A tyrosine on a helix of TusB, a sulfurtransferase complex subunit from a Theionarchaea archaeon, sits cradled between the CDR1 and CDR2 loops of our starting nanobody. Every structure and every effect discussed here is a computed prediction, and none has been confirmed by experiment.

The target sequence: MLYIVNKSPYSSHSLESCLKIAKEGDSVLLIEDGVLGVSHELVSKTQEKGISVYVLEADAHARGIQSPIPVVDYGGFVDLVAADGVVTWS

The starting nanobody: QVQLQESGGGLVQAGGSLRLSCAASGTLSDSYIMGWYRQAPGKEREFVAAIDRYGYISYADSVKGRFTISRDNAKNTVYLQMNSLKPEDTAVYYCAVLDLDDDDPRVDLYWGQGTQVTVSS

Numbering runs sequentially along each chain, without an antibody scheme. That tyrosine is target Tyr74, and the binder meets it with Ile33, Ala50, Asp52 and Tyr56. Further along the helix, target Phe77, Val78, Val81 and Ala82 face CDR3. We compare each mutant with the parent, meaning the best design so far.

Before I put L100N on the order sheet, tell me: does it hurt binding? Yes, predicted binding suffers. In CDR3, Leu100 only grazes target Ile31 and Thr88, yet with asparagine there the nanobody cannot be placed reliably. The position may prefer a nonpolar side chain, though such light contacts hardly explain the loss. We keep the parent.

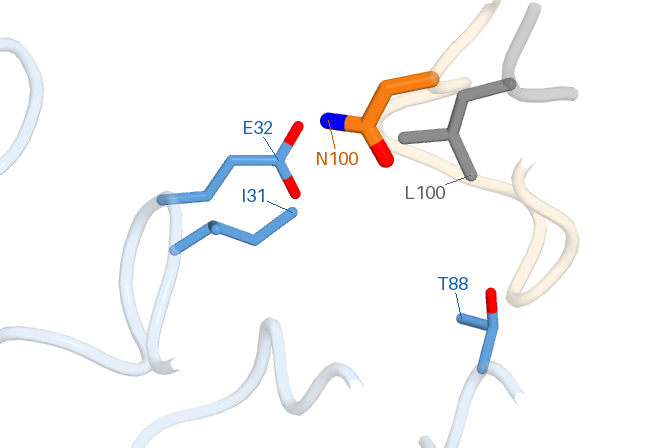
L100N beside target Ile31, Glu32 and Thr88, with the old side chain gray, the new one orange and target residues blue. Each close-up shows one of several predicted models, with close polar atoms joined by dashes; the text follows the consensus of the predictions, so the two can differ.

Is V107S an upgrade over the parent? No, it is a predicted downgrade. Val107 of CDR3 nestles among target Ile4, Val81 and Val86, and the serine mutant has no dependable pose. A small hydroxyl group is probably a poor partner for those hydrocarbon side chains, and valine stays.

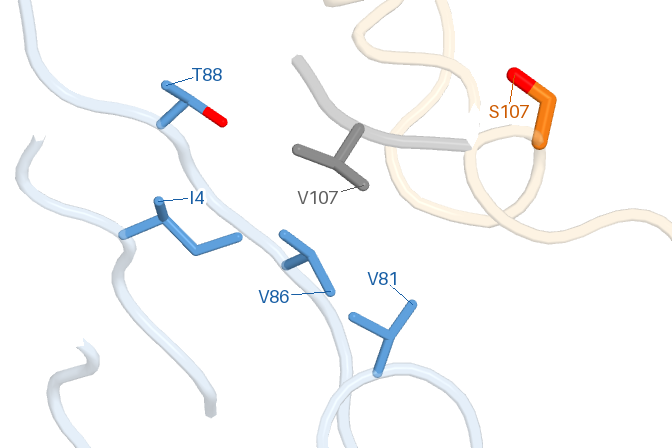
V107S laid onto the parent's pose, with target Ile4, Val81, Val86 and Thr88.

Does L109W raise, lower or preserve binding? It lowers predicted binding. Leu109, also in CDR3, lies against target Val78, Val81 and Ala82, whereas tryptophan leaves the arrangement of the complex uncertain. Both residues are hydrophobic, so the likely trouble is fitting a large, rigid ring against the helix. We retain leucine.

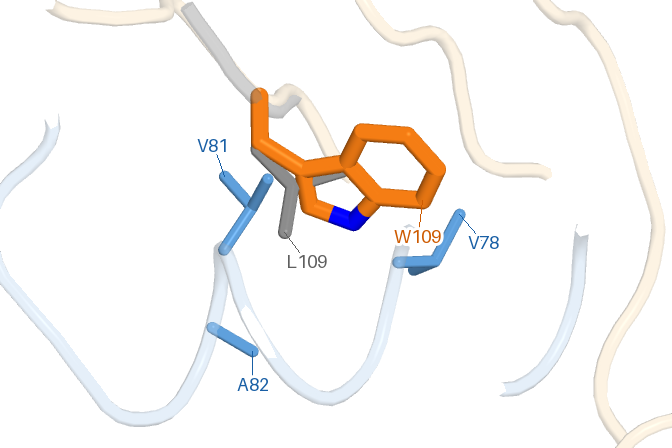
L109W laid onto the parent's pose, with target Val78, Val81 and Ala82.

Before we order D102L, will it hurt binding? No, it is predicted to help. Asp102 in CDR3 holds a negative charge near target Glu32, while leucine rests against target Asn6, Ile31 and Thr88. Trading repulsion for packing plausibly explains the gain.

Elsewhere, binder Tyr56 gains a hydrogen bond to target Glu57, binder Tyr32 lets go of target Asp59 and Phe77, and binder Arg53 loses its salt bridge to Glu32. Despite those losses, this mutant becomes the parent.

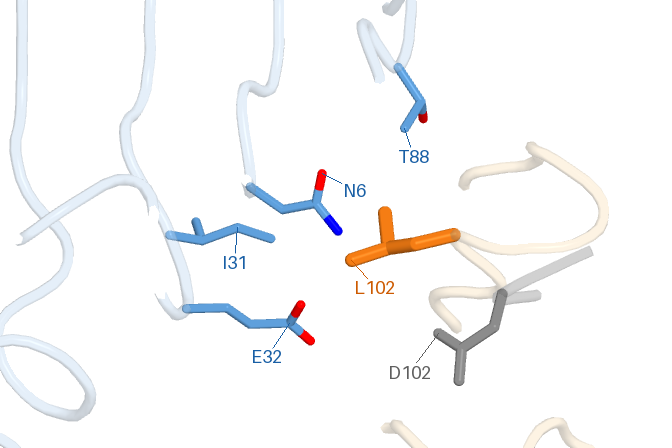
D102L with target Asn6, Ile31, Glu32 and Thr88.

Would S58F be an upgrade? No, the computed result is a downgrade. Ser58 in CDR2 touches target Asp73, and phenylalanine reaches target Ala58 as well. However, binder Leu102 loses contact with target Asn6 and Thr88, which suggests that bulk here disturbs the fit elsewhere. Serine remains.

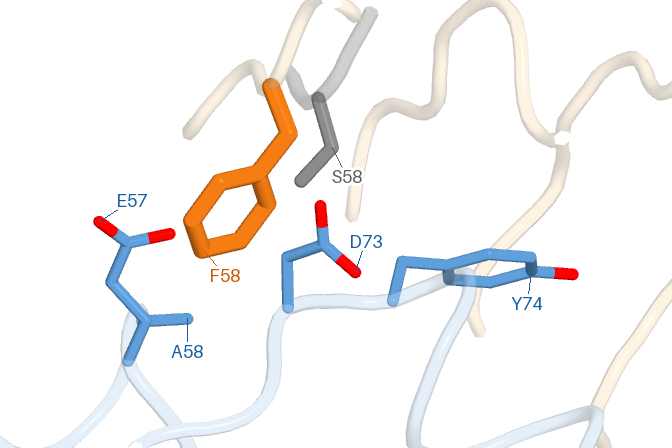
S58F with target Glu57, Ala58, Diagram-adjacent Asp73 and Tyr74.

Taken together, do I33T, Y56R and L98R raise, lower or preserve binding? They lower predicted binding sharply. In the parent, Ile33 covers target Tyr74 and Phe77, Tyr56 bonds to target Glu57 and leans on Ala58, His61 and Tyr74, and Leu98 of CDR3 sits on target Phe77, Val78 and Val81. The mutant finds no convincing pose and is dropped. Losing so much nonpolar packing is a likely cause, but we cannot blame any single substitution.

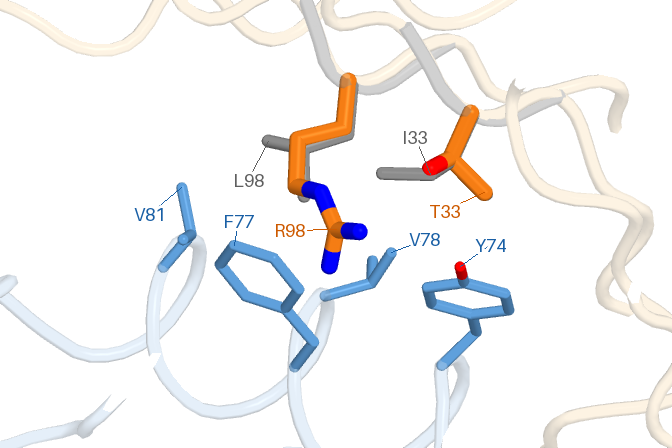
L98R and I33T laid onto the parent's pose, with target Tyr74, Phe77, Val78 and Val81.

Before S31N, L100I and P105E go on the order sheet, do they hurt binding? No, together they help in the prediction. Ser31 in CDR1 has no stable partner, while Asn31 hydrogen-bonds to target Glu32. In CDR3, position 100 touches target Phe77 with either side chain, and position 105 still just brushes target Thr88. The new bond is a tempting explanation, but it is not tested alone. All three substitutions carry forward.

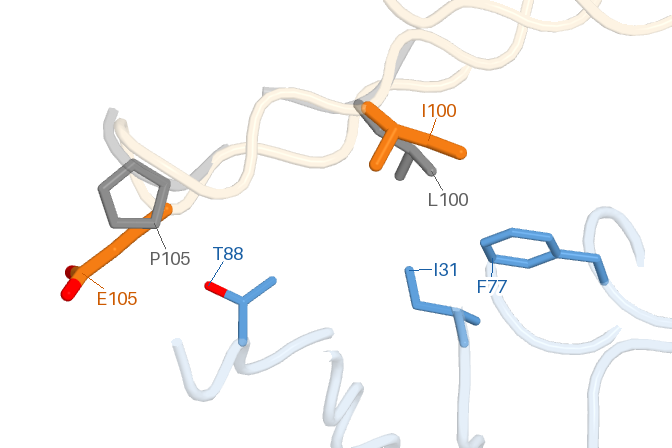
L100I and P105E with target Ile31, Phe77 and Thr88.

Is the combination of D52W, I100L and E105L an upgrade? No, it is modelled as a downgrade. Asp52 both touches and hydrogen-bonds to target Tyr74, whereas tryptophan lies against target Leu56 and Ala58 instead. Leu100 keeps target Phe77, and Leu105 settles onto target Thr88. Binder Ala50 gains contact with Tyr74 as binder Ser58 loses target Asp73. The missing hydrogen bond may matter, though the effects cannot be separated. The parent stands.

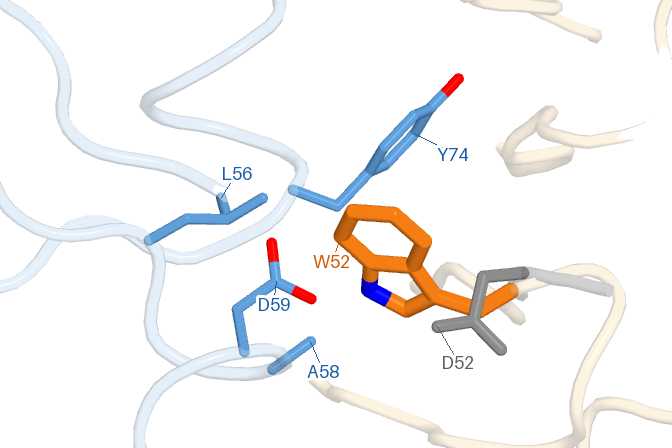
D52W with target Leu56, Ala58, Asp59 and Tyr74.

What does L98D do to binding: raise, lower or preserve it? It lowers predicted binding by a wide margin. Leucine covers target Phe77, Val78 and Val81, and with aspartate no trustworthy complex emerges. Burying a carboxylate on this greasy patch would strip away its water and offer no polar partner in return. We keep Leu98.

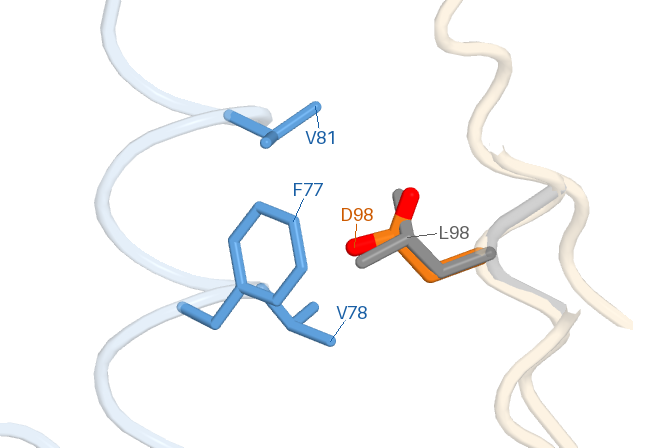
L98D with target Phe77, Val78 and Val81.

Before I order V107I, should I expect it to hurt binding? No, the prediction is essentially neutral. Isoleucine keeps valine's contacts with target Ile4, Val81 and Val86 and adds Thr88, while binder Ile33 picks up target Phe77. There seems to be room for the extra carbon, but it brings no clear benefit here, and the parent is unchanged.

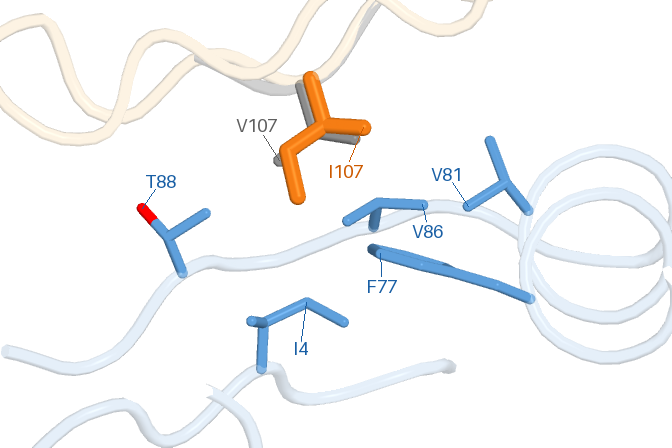
V107I with target Ile4, Phe77, Val81, Val86 and Thr88.

Is D108T an upgrade over the parent? Yes, it is a predicted upgrade, and we carry it forward. Neither aspartate nor threonine at this CDR3 position keeps a lasting contact with the target, so the contacts do not explain the result. An effect on the loop's shape or charge is only a guess.

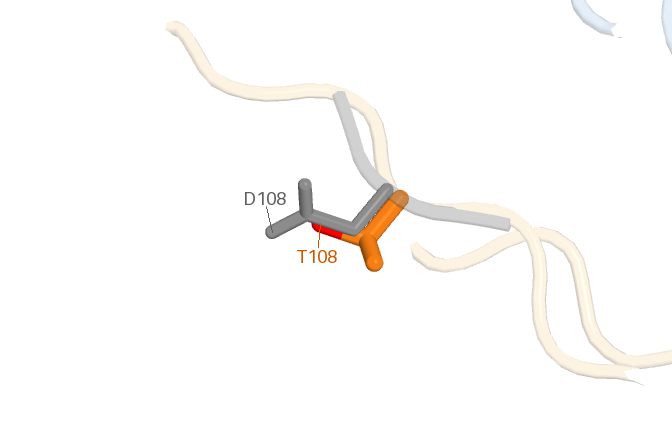
D108T, with no target residue close enough to be drawn.

Do S29T, I100L and R106E together raise, lower or preserve binding? They lower computed binding. Position 29 in CDR1 has no steady partner either way, position 100 stays on target Phe77, and Glu106 gives up the faint touch that Arg106 of CDR3 makes with target Trp89. Binder Glu105 gains a hydrogen bond to target Ser90, while binder Tyr56 loses its packing against target Glu57. No clear cause stands out, and we keep none of the three.

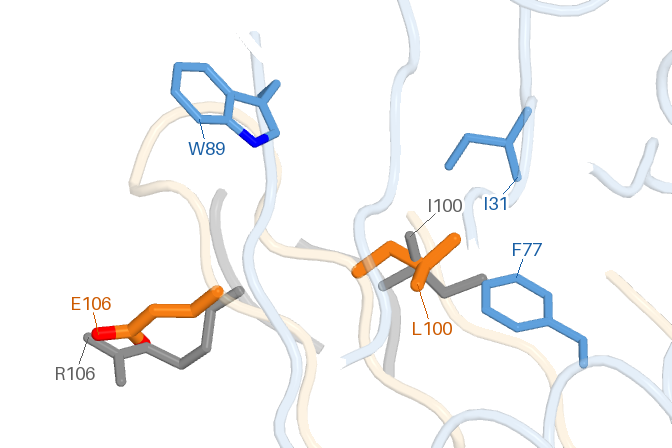
I100L and R106E with target Ile31, Phe77 and Trp89.

Suppose A50E, S58R and L98T go on the order sheet together: does binding suffer? Yes, predicted binding suffers badly. In the parent, Ala50 meets target Tyr74, Ser58 meets target Asp73, and Leu98 covers its hydrophobic patch. The mutant cannot be positioned with confidence and is set aside. Long charged side chains may crowd CDR2, and threonine may cover the patch poorly, but their shares are unknown.

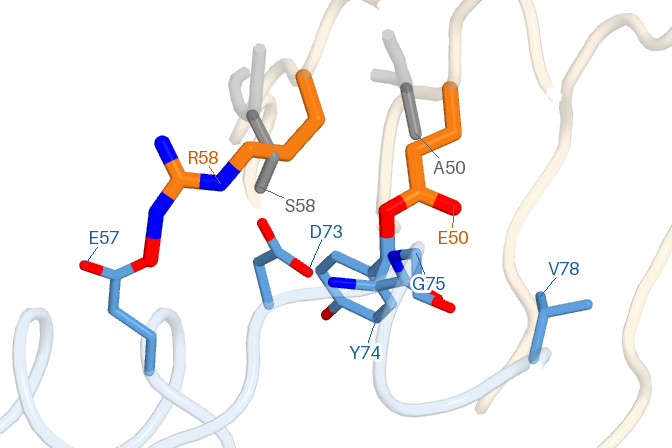
S58R and A50E with target Glu57, Asp73, Tyr74, Gly75 and Val78.

Are Y32N, D103E and V107I an upgrade as a set? Yes, they are predicted to be, and this mutant becomes the parent. Positions 32 in CDR1 and 103 in CDR3 make no persistent contact before or after. Val107 by now lies against target Val81, Val87 and Trp89, and isoleucine extends that reach to Ile4 and Phe77. Binder Asn31 also regains its hydrogen bond to target Glu32, which evidently comes and goes. Fuller packing may contribute, but V107I alone is neutral in an earlier parent, so the credit belongs to the set.

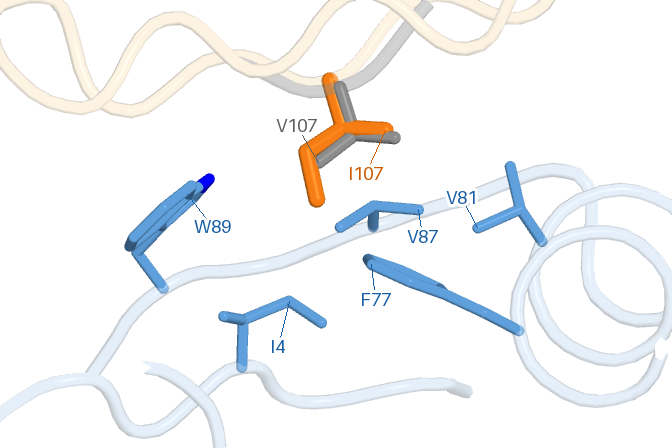
V107I with target Ile4, Phe77, Val81, Val87 and Trp89.

Will R106K raise, lower or preserve binding? It preserves predicted binding. Arginine and lysine both carry a positive charge and both merely skim target Trp89, so the interface probably notices little difference. Arg106 stays.

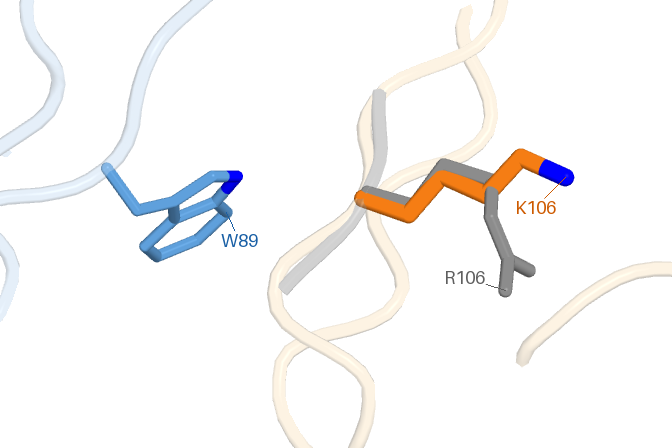
R106K with target Trp89.

Before I write down L98F, tell me: does it hurt binding? Yes, the predicted loss is large. Phenylalanine touches target Phe77, Val78 and Val81 just as leucine does, but its neighbours pay. Binder Ile33 loses target Phe77, binder Leu109 loses target Val81, and Tyr37 in the binder's framework loses its hydrogen bond to target Asp79. The larger ring may wedge the surfaces apart, and we keep leucine.

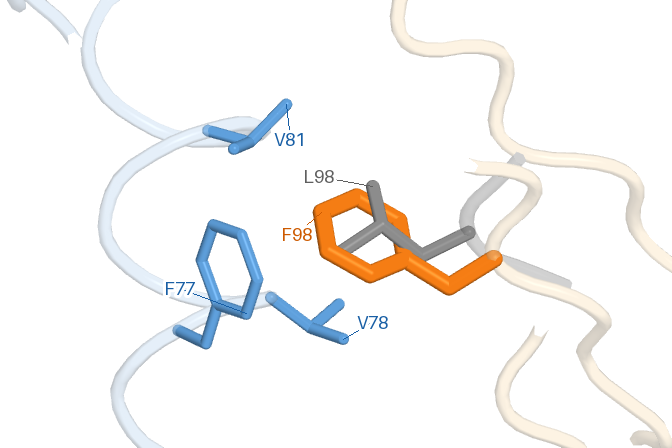
L98F with target Phe77, Val78 and Val81.

The best design overall therefore carries S31N, Y32N, L100I, D102L, D103E, P105E, V107I and D108T. Its interface is modelled with confidence, and its predicted binding is far better than that of the starting nanobody.

The final sequence: QVQLQESGGGLVQAGGSLRLSCAASGTLSDNNIMGWYRQAPGKEREFVAAIDRYGYISYADSVKGRFTISRDNAKNTVYLQMNSLKPEDTAVYYCAVLDIDLEDERITLYWGQGTQVTVSS

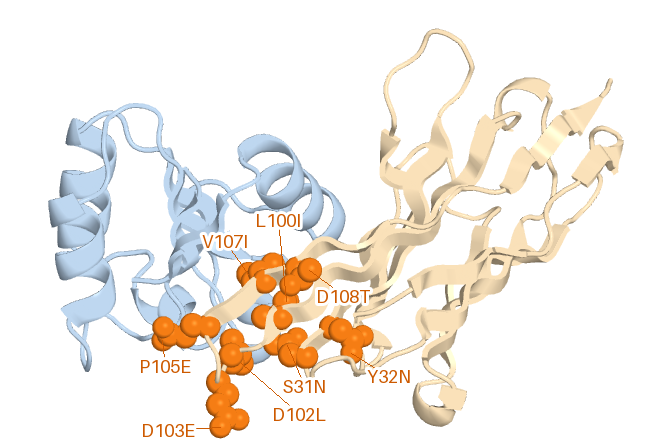
The whole final complex, with the target pale blue, the binder pale orange and side chains that differ from the start as orange spheres.

So what does this target want from a binder? The predictions favor well-fitted aliphatic side chains over target Phe77, Val78, Val81 and the neighbouring strands. That means leucine at binder positions 98 and 109, and valine or isoleucine at 107. In the final design, binder Ile100 and Leu102 extend this cover to target Trp89, which also hydrogen-bonds to the backbone of binder Glu105. Near target Glu32, the favored design offers the uncharged Leu102 and a hydrogen bond from Asn31.

Around target Tyr74, the predictions favor keeping the binder's small Ala50 and Ser58, its hydrogen-bonding Asp52, and the packing of Ile33 and Tyr56, although only position 58 is tested alone. The binder's framework residues Tyr37, Phe47 and Trp111 complete the contact with the helix and are never varied.

The things to avoid, by these predictions, are a negative charge at binder position 98 or 102, small polar residues at 100 or 107, and aromatic bulk at 58, 98 or 109. On this helix, they favor a side chain that is both nonpolar and compact enough to leave its neighbours' contacts in place.